# Mutating an antibody Fv against an HK97 gp10 family phage protein

The target is an HK97 gp10 family phage protein from Nitrospirillum amazonense.

Target sequence: MSFDADIAKWVAKAKGNIDKAVREVAVEVATRVVERTPVDTGAARGNWRADARGFTVRPTGRLDPDGADTIAHITEAVGGMKAGDLIYITNSSAYILDLEHGSSKQAPSGMVSVTVQEFAAIAQQAAQKVAK

Starting Fv, numbered sequentially along each chain: VH: EVQLVESGGGLVQPGGSLRLSCAASGFTSTYGSTHWVRQAPGKGLEWVASIRPFIDLTYYADSVKGRFTISADTSKNTAYLQMNSLRAEDTAVYYCARPALGQYFAYWGQGTLVTVSS VL: DIQMTQSPSSLSASVGDRVTITCRASQSVSTRLAWYQQKPGKAPKLLIYSTSNLASGVPSRFSGSRSGTDFTLTISSLQPEDFATYYCQQLSYYPYTFGQGTKVEIK

The predicted pose of the binder on its target:
């Protein structure tokens, strides 16, 4: 998926708060992806992360069935990003593509593809919030 | 053993101010978002304000915009709602809530009553 | 702002009845809709998230469904502990509006 490229493209024409809009979009996208990730032990859900300037294939090691800790870590990771930065929202679980393709009844249409369909609306609201 | 506890409610005259607190305990992270929801006596639930502490974006219902300010102190795992220029229609039980399972309000406090009357 | 219109505002039912409550969004909210149960003097309790997923500990007699912008909460066989007020909430876009509530009363 090209979330990092899409985030960078939407840097809104908002006055002076574009950095905040980019962070909000990143967190909202990640929140929806985490929320849509099937849960058993919470390993897949917990293995979402956000990284700037690159990404890692190492697992997070989190078991996070309700997703709150994972979303909090991602929120912290994007808190310093600025407009124009690339951000990588990734999951290195061995079976993440199987889940994306509907191997679990909890996410029969996947997680990432559903969230991507909502991307323009997420970006528009963030842009409108910071525009004045 | 997750717990949210609101405090700071009370009786105040119109035009007055109050500051509500939402203290979180038992959460593994101090960076979670916090939401305020109010319920006037005998009425339904109304979303009031939300904050993502690390992103520094805040959202408000139109009915409170300009009068209420939500903030957070992540070192204390506590969110605040500063309520200024209070009106009679602000009389309500104020709940704080935190999400789980995504953005859904899974954790609620027991509420704190704010009464605005002469 | 997205308006969430619940119907009915109240209903009377007997134990064992099938109860349906509807919530209509004024525009698309995708599947990001929650249902809450609230008993007098208590905080709301999350029942259903993401349209149709039961929260932990919620009995299987509760179910949720969607047709476009119309959402339905169904209680297949009403139990004594189910007499309460039910609220929907959309969580797609700020403001995260609630429906006005549906009170389910004993007949």
């Amino acid at each position: 998926m090209s979330f990092d490229a899409d985030i960078a493209k939407w840097v809104a024409k908002a006055k002076g708060n574009i950095d905040k809009a980019v962070r909000e979009v990143a967190v909202e996208v990640a929140t929806r992806v985490v929320e849509r990730t099937p849960v058993d032990t919470g390993a897949a859900r917990g293995n979402w992360r956000a990284d700037a300037r690159g990404f890692t294939v190492r697992p997070t090691g989190r078991l996070d069935p309700d997703g709150a800790d994972t979303i909090a870590h991602i929120t912290e990771a994007v808190g310093g990003m600025k407009a124009g930065d690339l951000i990588y929202i990734t999951n290195s679980s061995a079976y993440i593509l199987d889940l994306e393709h509907g191997s679990s009844k909890q996410a029969p249409s996947g997680m990432v593809s559903v969230t991507v369909q909502e991307f323009a609306a997420i970006a528009q609201q963030a842009a409108q919030k910071v525009a004045k | 053993e997750v717990q949210l506890v609101e405090s700071g409610g009370g009786l105040v005259q119109p035009g007055g101010s109050l500051r509500l607190s939402c203290a979180a305990s038992g959460f593994t992270s101090t960076y979670g978002s916090t939401h305020w929801v109010r319920q006037a006596p005998g009425k339904g639930l109304e979303w009031v304000a939300s904050i993502r502490p690390f992103i520094d974006l805040t959202y408000y219902a139109d009915s409170v915009k300009g009068r209420f300010t939500i903030s957070a102190d992540t070192s204390k795992n506590t969110a605040y709602l500063q309520m200024n220029s209070l009106r009679a229609e602000d009389t309500a039980v104020y709940y704080c809530a935190r999400p789980a399972l995504g953005q859904y309000f899974a954790y609620w406090g027991q509420g704190t009553l704010v009464t605005v009357s002469s | 702002d997205i308006q969430m219109t619940q119907s009915p505002s109240s209903l009377s039912a007997s134990v064992g009845d099938r109860v349906t409550i509807t919530c209509r969004a004024s525009q698309s909210v995708s599947t990001r809709l929650a249902w809450y149960q609230q008993k007098p003097g208590k905080a709301p309790k999350l029942l259903i998230y993401s349209t149709s997923n039961l929260a932990s500990g919620v009995p299987s007699r509760f179910s949720g469904s969607r047709s476009g912008t119309d959402f339905t909460l169904t209680i297949s066989s009403l139990q004594p502990e189910d007499f309460a007020t039910y609220y929907c909430q959309q969580l797609s876009y700020y403001p995260y509006t609630f429906g006005q509530g549906t009170k389910v009363e004993i007949k």

All structures and binding effects described here are computed predictions, not measurements.

## Light-chain R32Y

Once light-chain R32Y is in the sequence, predicted affinity is far lower. The CDR-L1 arginine forms salt bridges with target E28 and E35, despite lying near the positive target R32 and R36. Tyrosine cannot supply those charge pairs, which may explain the loss, although its modelled placement is too uncertain to interpret. The starting design remains the current lead.

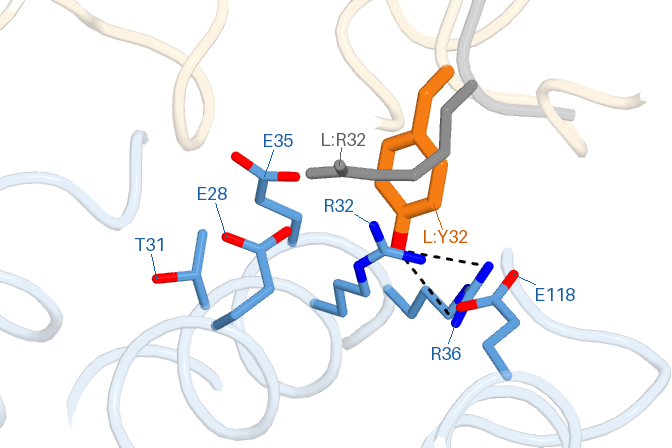
Light-chain R32Y, with the old side chain gray, the new one orange, and target E28, T31, R32, E35, R36 and E118 blue. Here and below, any dashes link polar atoms that lie close in one sampled model; only those that persist from model to model count as bonds in the text.

## Light-chain S92N

Light-chain S92N is predicted to be roughly neutral for binding, relative to the current lead. This CDR-L3 position hydrogen-bonds to target R32 through its backbone, and asparagine adds a side-chain bond to the same residue. The new bond may merely replace one with water. Serine stays.

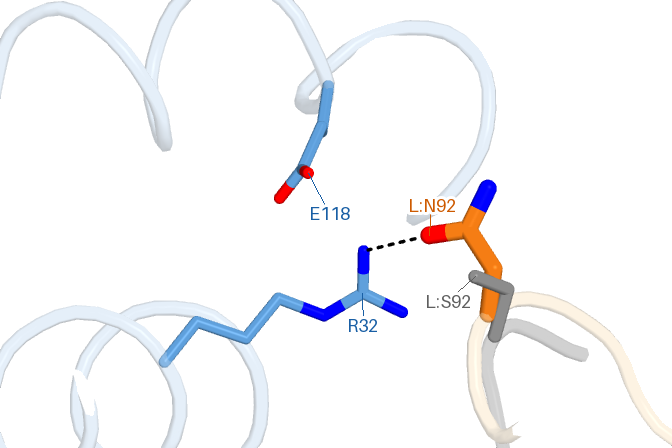
Light-chain S92N beside target R32 and E118.

## Heavy-chain T58V

In the predictions, heavy-chain T58V seems not to matter for binding. This CDR-H2 residue reaches target K129 through a backbone hydrogen bond, which the similarly shaped valine preserves. The threonine hydroxyl therefore looks dispensable, and the current lead is unchanged.

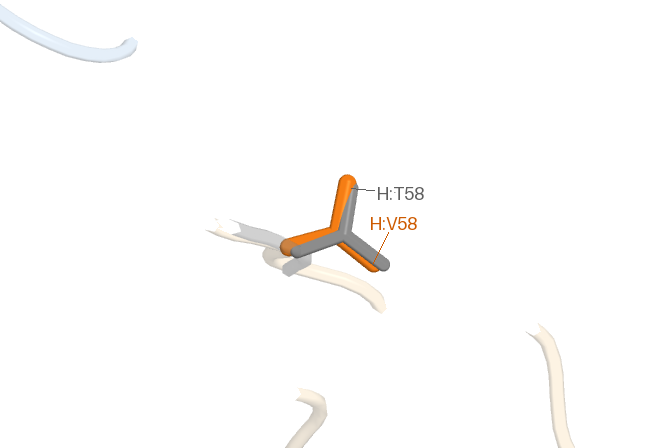
Heavy-chain T58V, with no target residue near enough to be drawn.

## Heavy-chain T58D

Heavy-chain T58D renders the Fv a stronger predicted binder. Aspartate keeps the backbone bond to target K129 and adds a salt bridge with it. Since valine makes no difference here, the negative charge is the likely benefit. The gain comes despite lost hydrogen bonds from heavy-chain T28 to target D69 and from heavy-chain L101 and Y107 to target D66. This variant becomes the current lead.

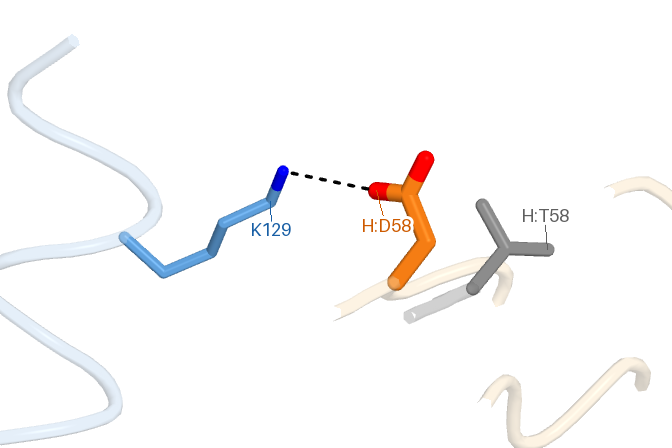
Heavy-chain T58D beside target K129.

## Heavy-chain R52Y+F54H+I55L

The calculations indicate that heavy-chain R52Y+F54H+I55L strongly disfavors complex formation. In CDR-H2, R52 pairs with target E24 and E28 and rests against V27, whereas tyrosine finds no lasting contact. Heavy-chain F54 lies against target T75, E76 and G79, but histidine only grazes that patch. Leucine at 55 still meets target V27, reaches T75 and V78, and bonds to R23 through its backbone.

The salt bridge from heavy-chain D58 to target K129 also disappears. Lost charge pairing and aromatic packing are plausible causes, but their effects cannot be separated here. The variant is dropped.

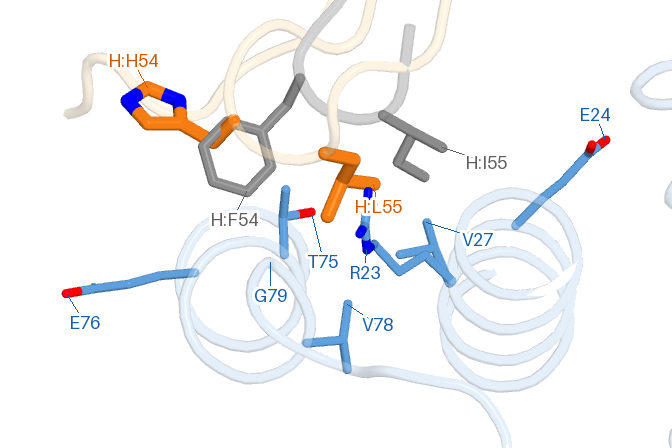
Heavy-chain F54H+I55L among target R23, E24, V27, T75, E76, V78 and G79.

## Light-chain S30R+T31L+Y96H

Light-chain S30R+T31L+Y96H greatly weakens predicted binding. In CDR-L1, S30 hydrogen-bonds to target R36 and E118, while arginine merely leans on E118. Light-chain T31 and Y96, the latter in CDR-L3, brush target R36 and E28 respectively, and neither replacement holds a contact. Heavy-chain D58 also loses its salt bridge. Missing polar bonds and extra positive charge near target R36 may both contribute. None of these mutations is kept.

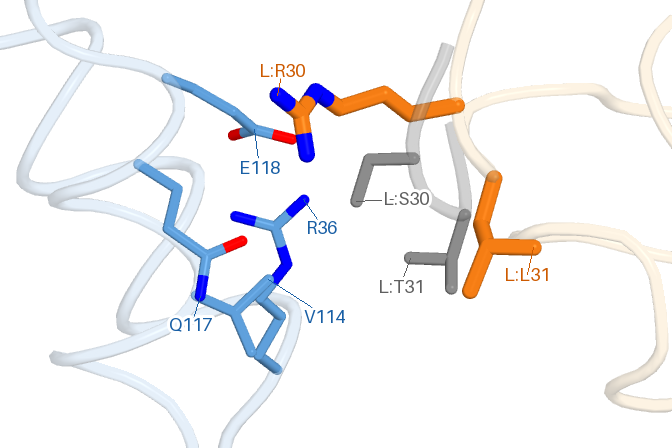
Light-chain S30R+T31L with target R36, V114, Q117 and E118.

## Heavy-chain L57F

With heavy-chain L57F in place, affinity is expected to be higher. The CDR-H2 leucine touches target K20, E24 and V130. Phenylalanine keeps these and extends to A21, A126 and K129. Its larger ring probably fills the space between the two helical segments better, using both the small nonpolar residues and the hydrocarbon stems of the lysines. L57F joins T58D in the current lead.

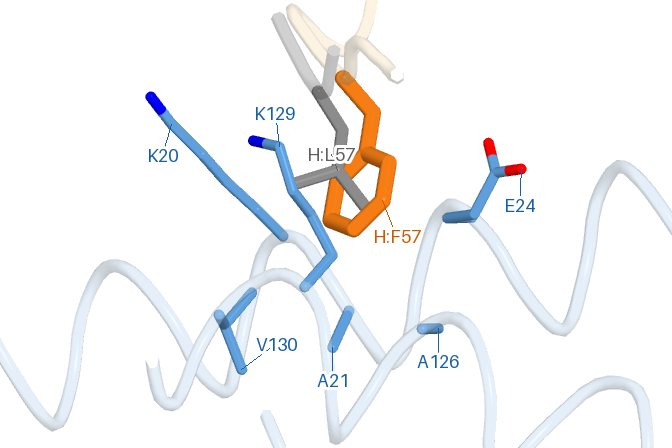
Heavy-chain L57F among target K20, A21, E24, A126, K129 and V130.

## Light-chain Y93L

Relative to the current lead, light-chain Y93L is computed to be about neutral for binding. Tyrosine and leucine at this CDR-L3 position both sit against target A121 and Q125, suggesting that nonpolar bulk serves without a ring or hydroxyl. The current lead stands.

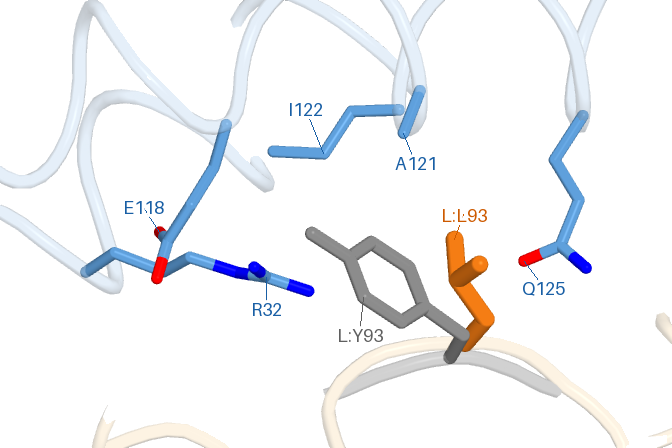
Light-chain Y93L with target R32, E118, A121, I122 and Q125.

## Heavy-chain L101G + light-chain S92N+Y93L

Heavy-chain L101G + light-chain S92N+Y93L seems to help binding, as modelled. In CDR-H3, L101 rests on target E35, whereas glycine lightly contacts target D66, G67, A68 and I71. Light-chain N92 again adds a hydrogen bond to target R32, and light-chain L93 preserves the packing on target A121 and Q125. Elsewhere, heavy-chain Y31 gains a hydrogen bond to target E76, while heavy-chain Y104 loses one to target E35.

Each light-chain mutation is neutral alone, so it is tempting to credit glycine with letting the loop settle. However, L101G is never tested by itself, and the gain could depend on the combination. All three mutations enter the current lead.

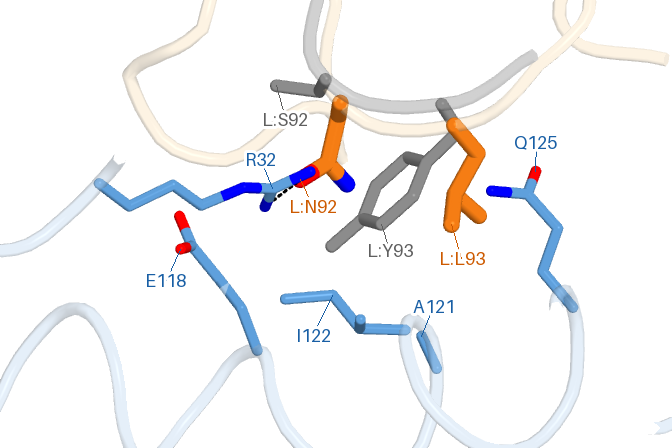
Light-chain S92N+Y93L with target R32, E118, A121, I122 and Q125.

## Heavy-chain I55T+F57R + light-chain R32I

Heavy-chain I55T+F57R + light-chain R32I makes the Fv a much weaker predicted binder. Threonine at 55 retains target R23 and E24 but loses V27. Arginine at 57 gains a salt bridge to target E24 and a hydrogen bond to the A126 backbone, yet gives up K20 and V130. Light-chain I32 still touches target R32 but cannot pair with E28 or E35. The new polar bonds apparently fail to repay these combined losses, and the variant is set aside.

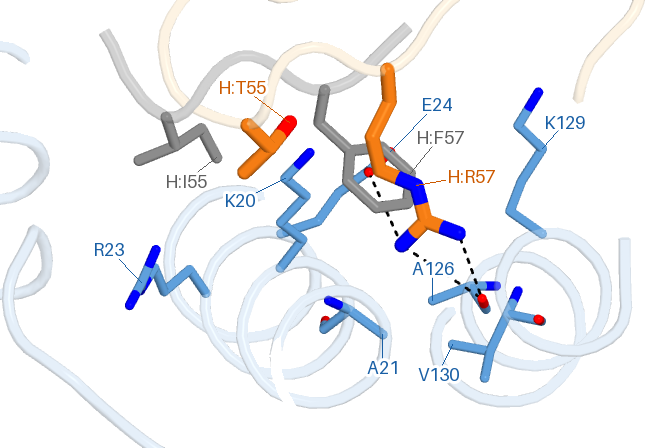
Heavy-chain I55T+F57R among target K20, A21, R23, E24, A126, K129 and V130.

## Heavy-chain R52H

According to the calculations, heavy-chain R52H disfavors complex formation. Arginine's salt bridges to target E24 and E28, and its packing against V27 and E28, give way to a hydrogen bond with E24. Histidine is shorter and mostly uncharged, so this isolated mutation suggests that the acidic patch needs reach and positive charge. Arginine stays.

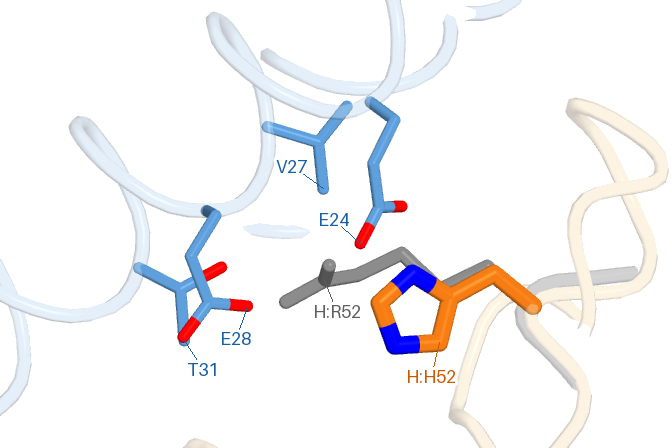
Heavy-chain R52H facing target E24, V27, E28 and T31.

## Heavy-chain Y31I

Heavy-chain Y31I has essentially no effect on predicted binding. The CDR-H1 tyrosine covers target A72, T75 and E76 and hydrogen-bonds to E76. Isoleucine keeps the packing without the bond, which therefore seems to contribute little. The mutation is not carried forward.

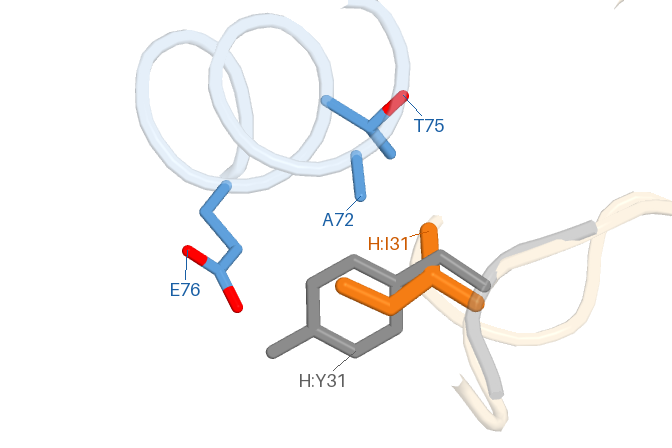
Heavy-chain Y31I beside target A72, T75 and E76.

## Heavy-chain I55L+D58T + light-chain R32Y

Once heavy-chain I55L+D58T + light-chain R32Y is introduced, computed affinity is lower. Leucine at 55 trades target E24 for T75, and threonine at 58 replaces the salt bridge to target K129 with a hydrogen bond. Light-chain Y32 lies against target R32, R36 and E118 and hydrogen-bonds to the latter two, but the bridges to E28 and E35 are gone. Lost charge pairing is a reasonable explanation, though no single mutation can be blamed. The current lead is retained.

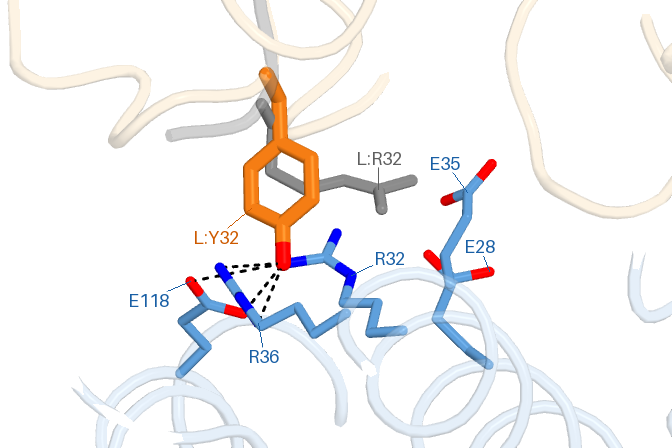
Light-chain R32Y among target E28, R32, E35, R36 and E118.

## Heavy-chain Y31S

Heavy-chain Y31S is expected to bind about as well as the current lead. Serine gives up tyrosine's packing and its hydrogen bond to target E76, and only skims target A72. The contacts alone do not explain this tolerance, a reminder that a residue can touch the target without contributing much. Tyrosine stays.

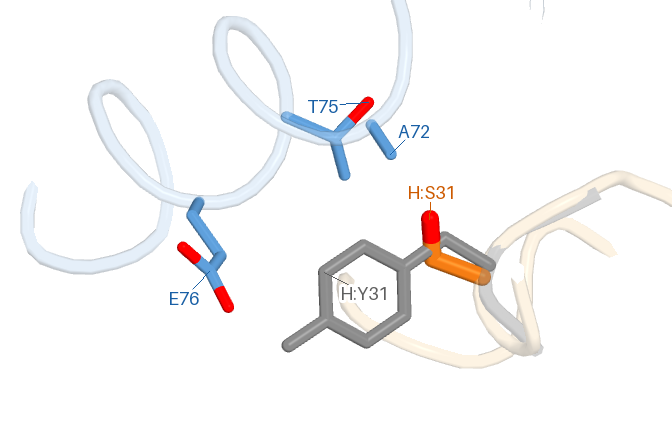
Heavy-chain Y31S beside target A72, T75 and E76.

## Light-chain Y94F

Light-chain Y94F seems not to matter for modelled binding. Both CDR-L3 residues lie against target Q125 and bond to it through the backbone, so the hydroxyl appears unnecessary. Light-chain R32 loses its salt bridge to target E28 without evident cost, suggesting that this particular pairing can be spared. The mutation is not adopted.

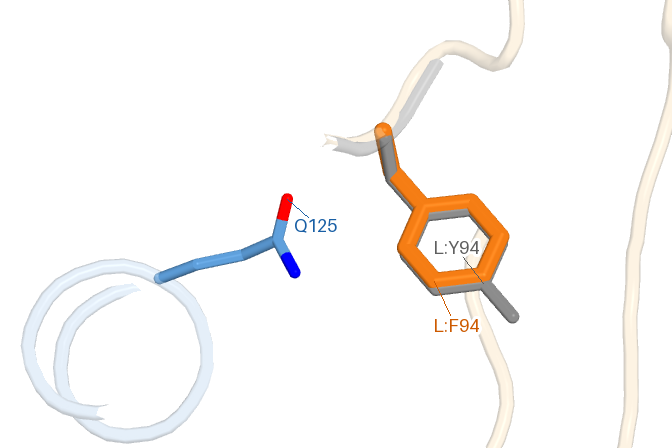
Light-chain Y94F beside target Q125.

## Heavy-chain L57F+T58D+L101G + light-chain S92N+Y93L

The best design overall carries these five mutations and is predicted to bind far better than the starting Fv, with a confidently modelled interface.

Final sequence: VH: EVQLVESGGGLVQPGGSLRLSCAASGFTSTYGSTHWVRQAPGKGLEWVASIRPFIDFDYYADSVKGRFTISADTSKNTAYLQMNSLRAEDTAVYYCARPAGGQYFAYWGQGTLVTVSS VL: DIQMTQSPSSLSASVGDRVTITCRASQSVSTRLAWYQQKPGKAPKLLIYSTSNLASGVPSRFSGSRSGTDFTLTISSLQPEDFATYYCQQLNLYPYTFGQGTKVEIK

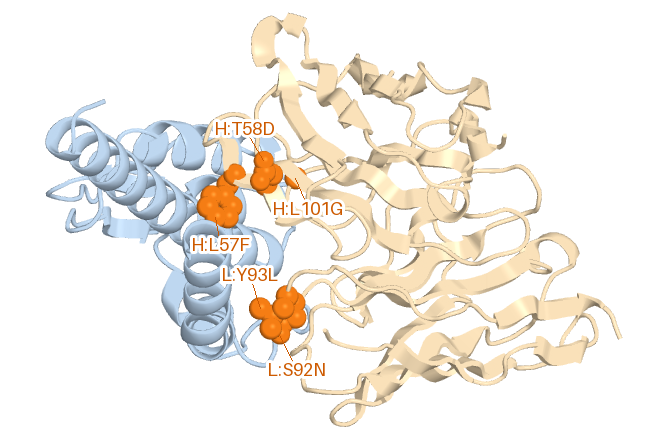
The whole final complex, with the target pale blue, the binder pale orange, and side chains that differ from the start as orange spheres.

## What this target wants from a binder

The predictions favor matching the charges along the target's helices. That means arginine at heavy-chain 52 for target E24 and E28, arginine at light-chain 32 near target E35 and E28, and aspartate at heavy-chain 58 for target K129.

They also favor nonpolar packing beside those charges, most clearly phenylalanine at heavy-chain 57, which spans target K20, A21 and E24 on one side and A126, K129 and V130 on the other. Heavy-chain F54 and I55 and the small, polar light-chain S30 are sensible to keep, although they are changed only in combinations. Likewise, heavy-chain G101 is supported only alongside light-chain N92 and L93.

Heavy-chain 31 and light-chain 92, 93 and 94 tolerate the substitutions tried, and adding or removing a side-chain hydrogen bond there changes little. Above all, the predictions favor designs that avoid replacing either key arginine with an uncharged residue or trading salt bridges for hydrogen bonds.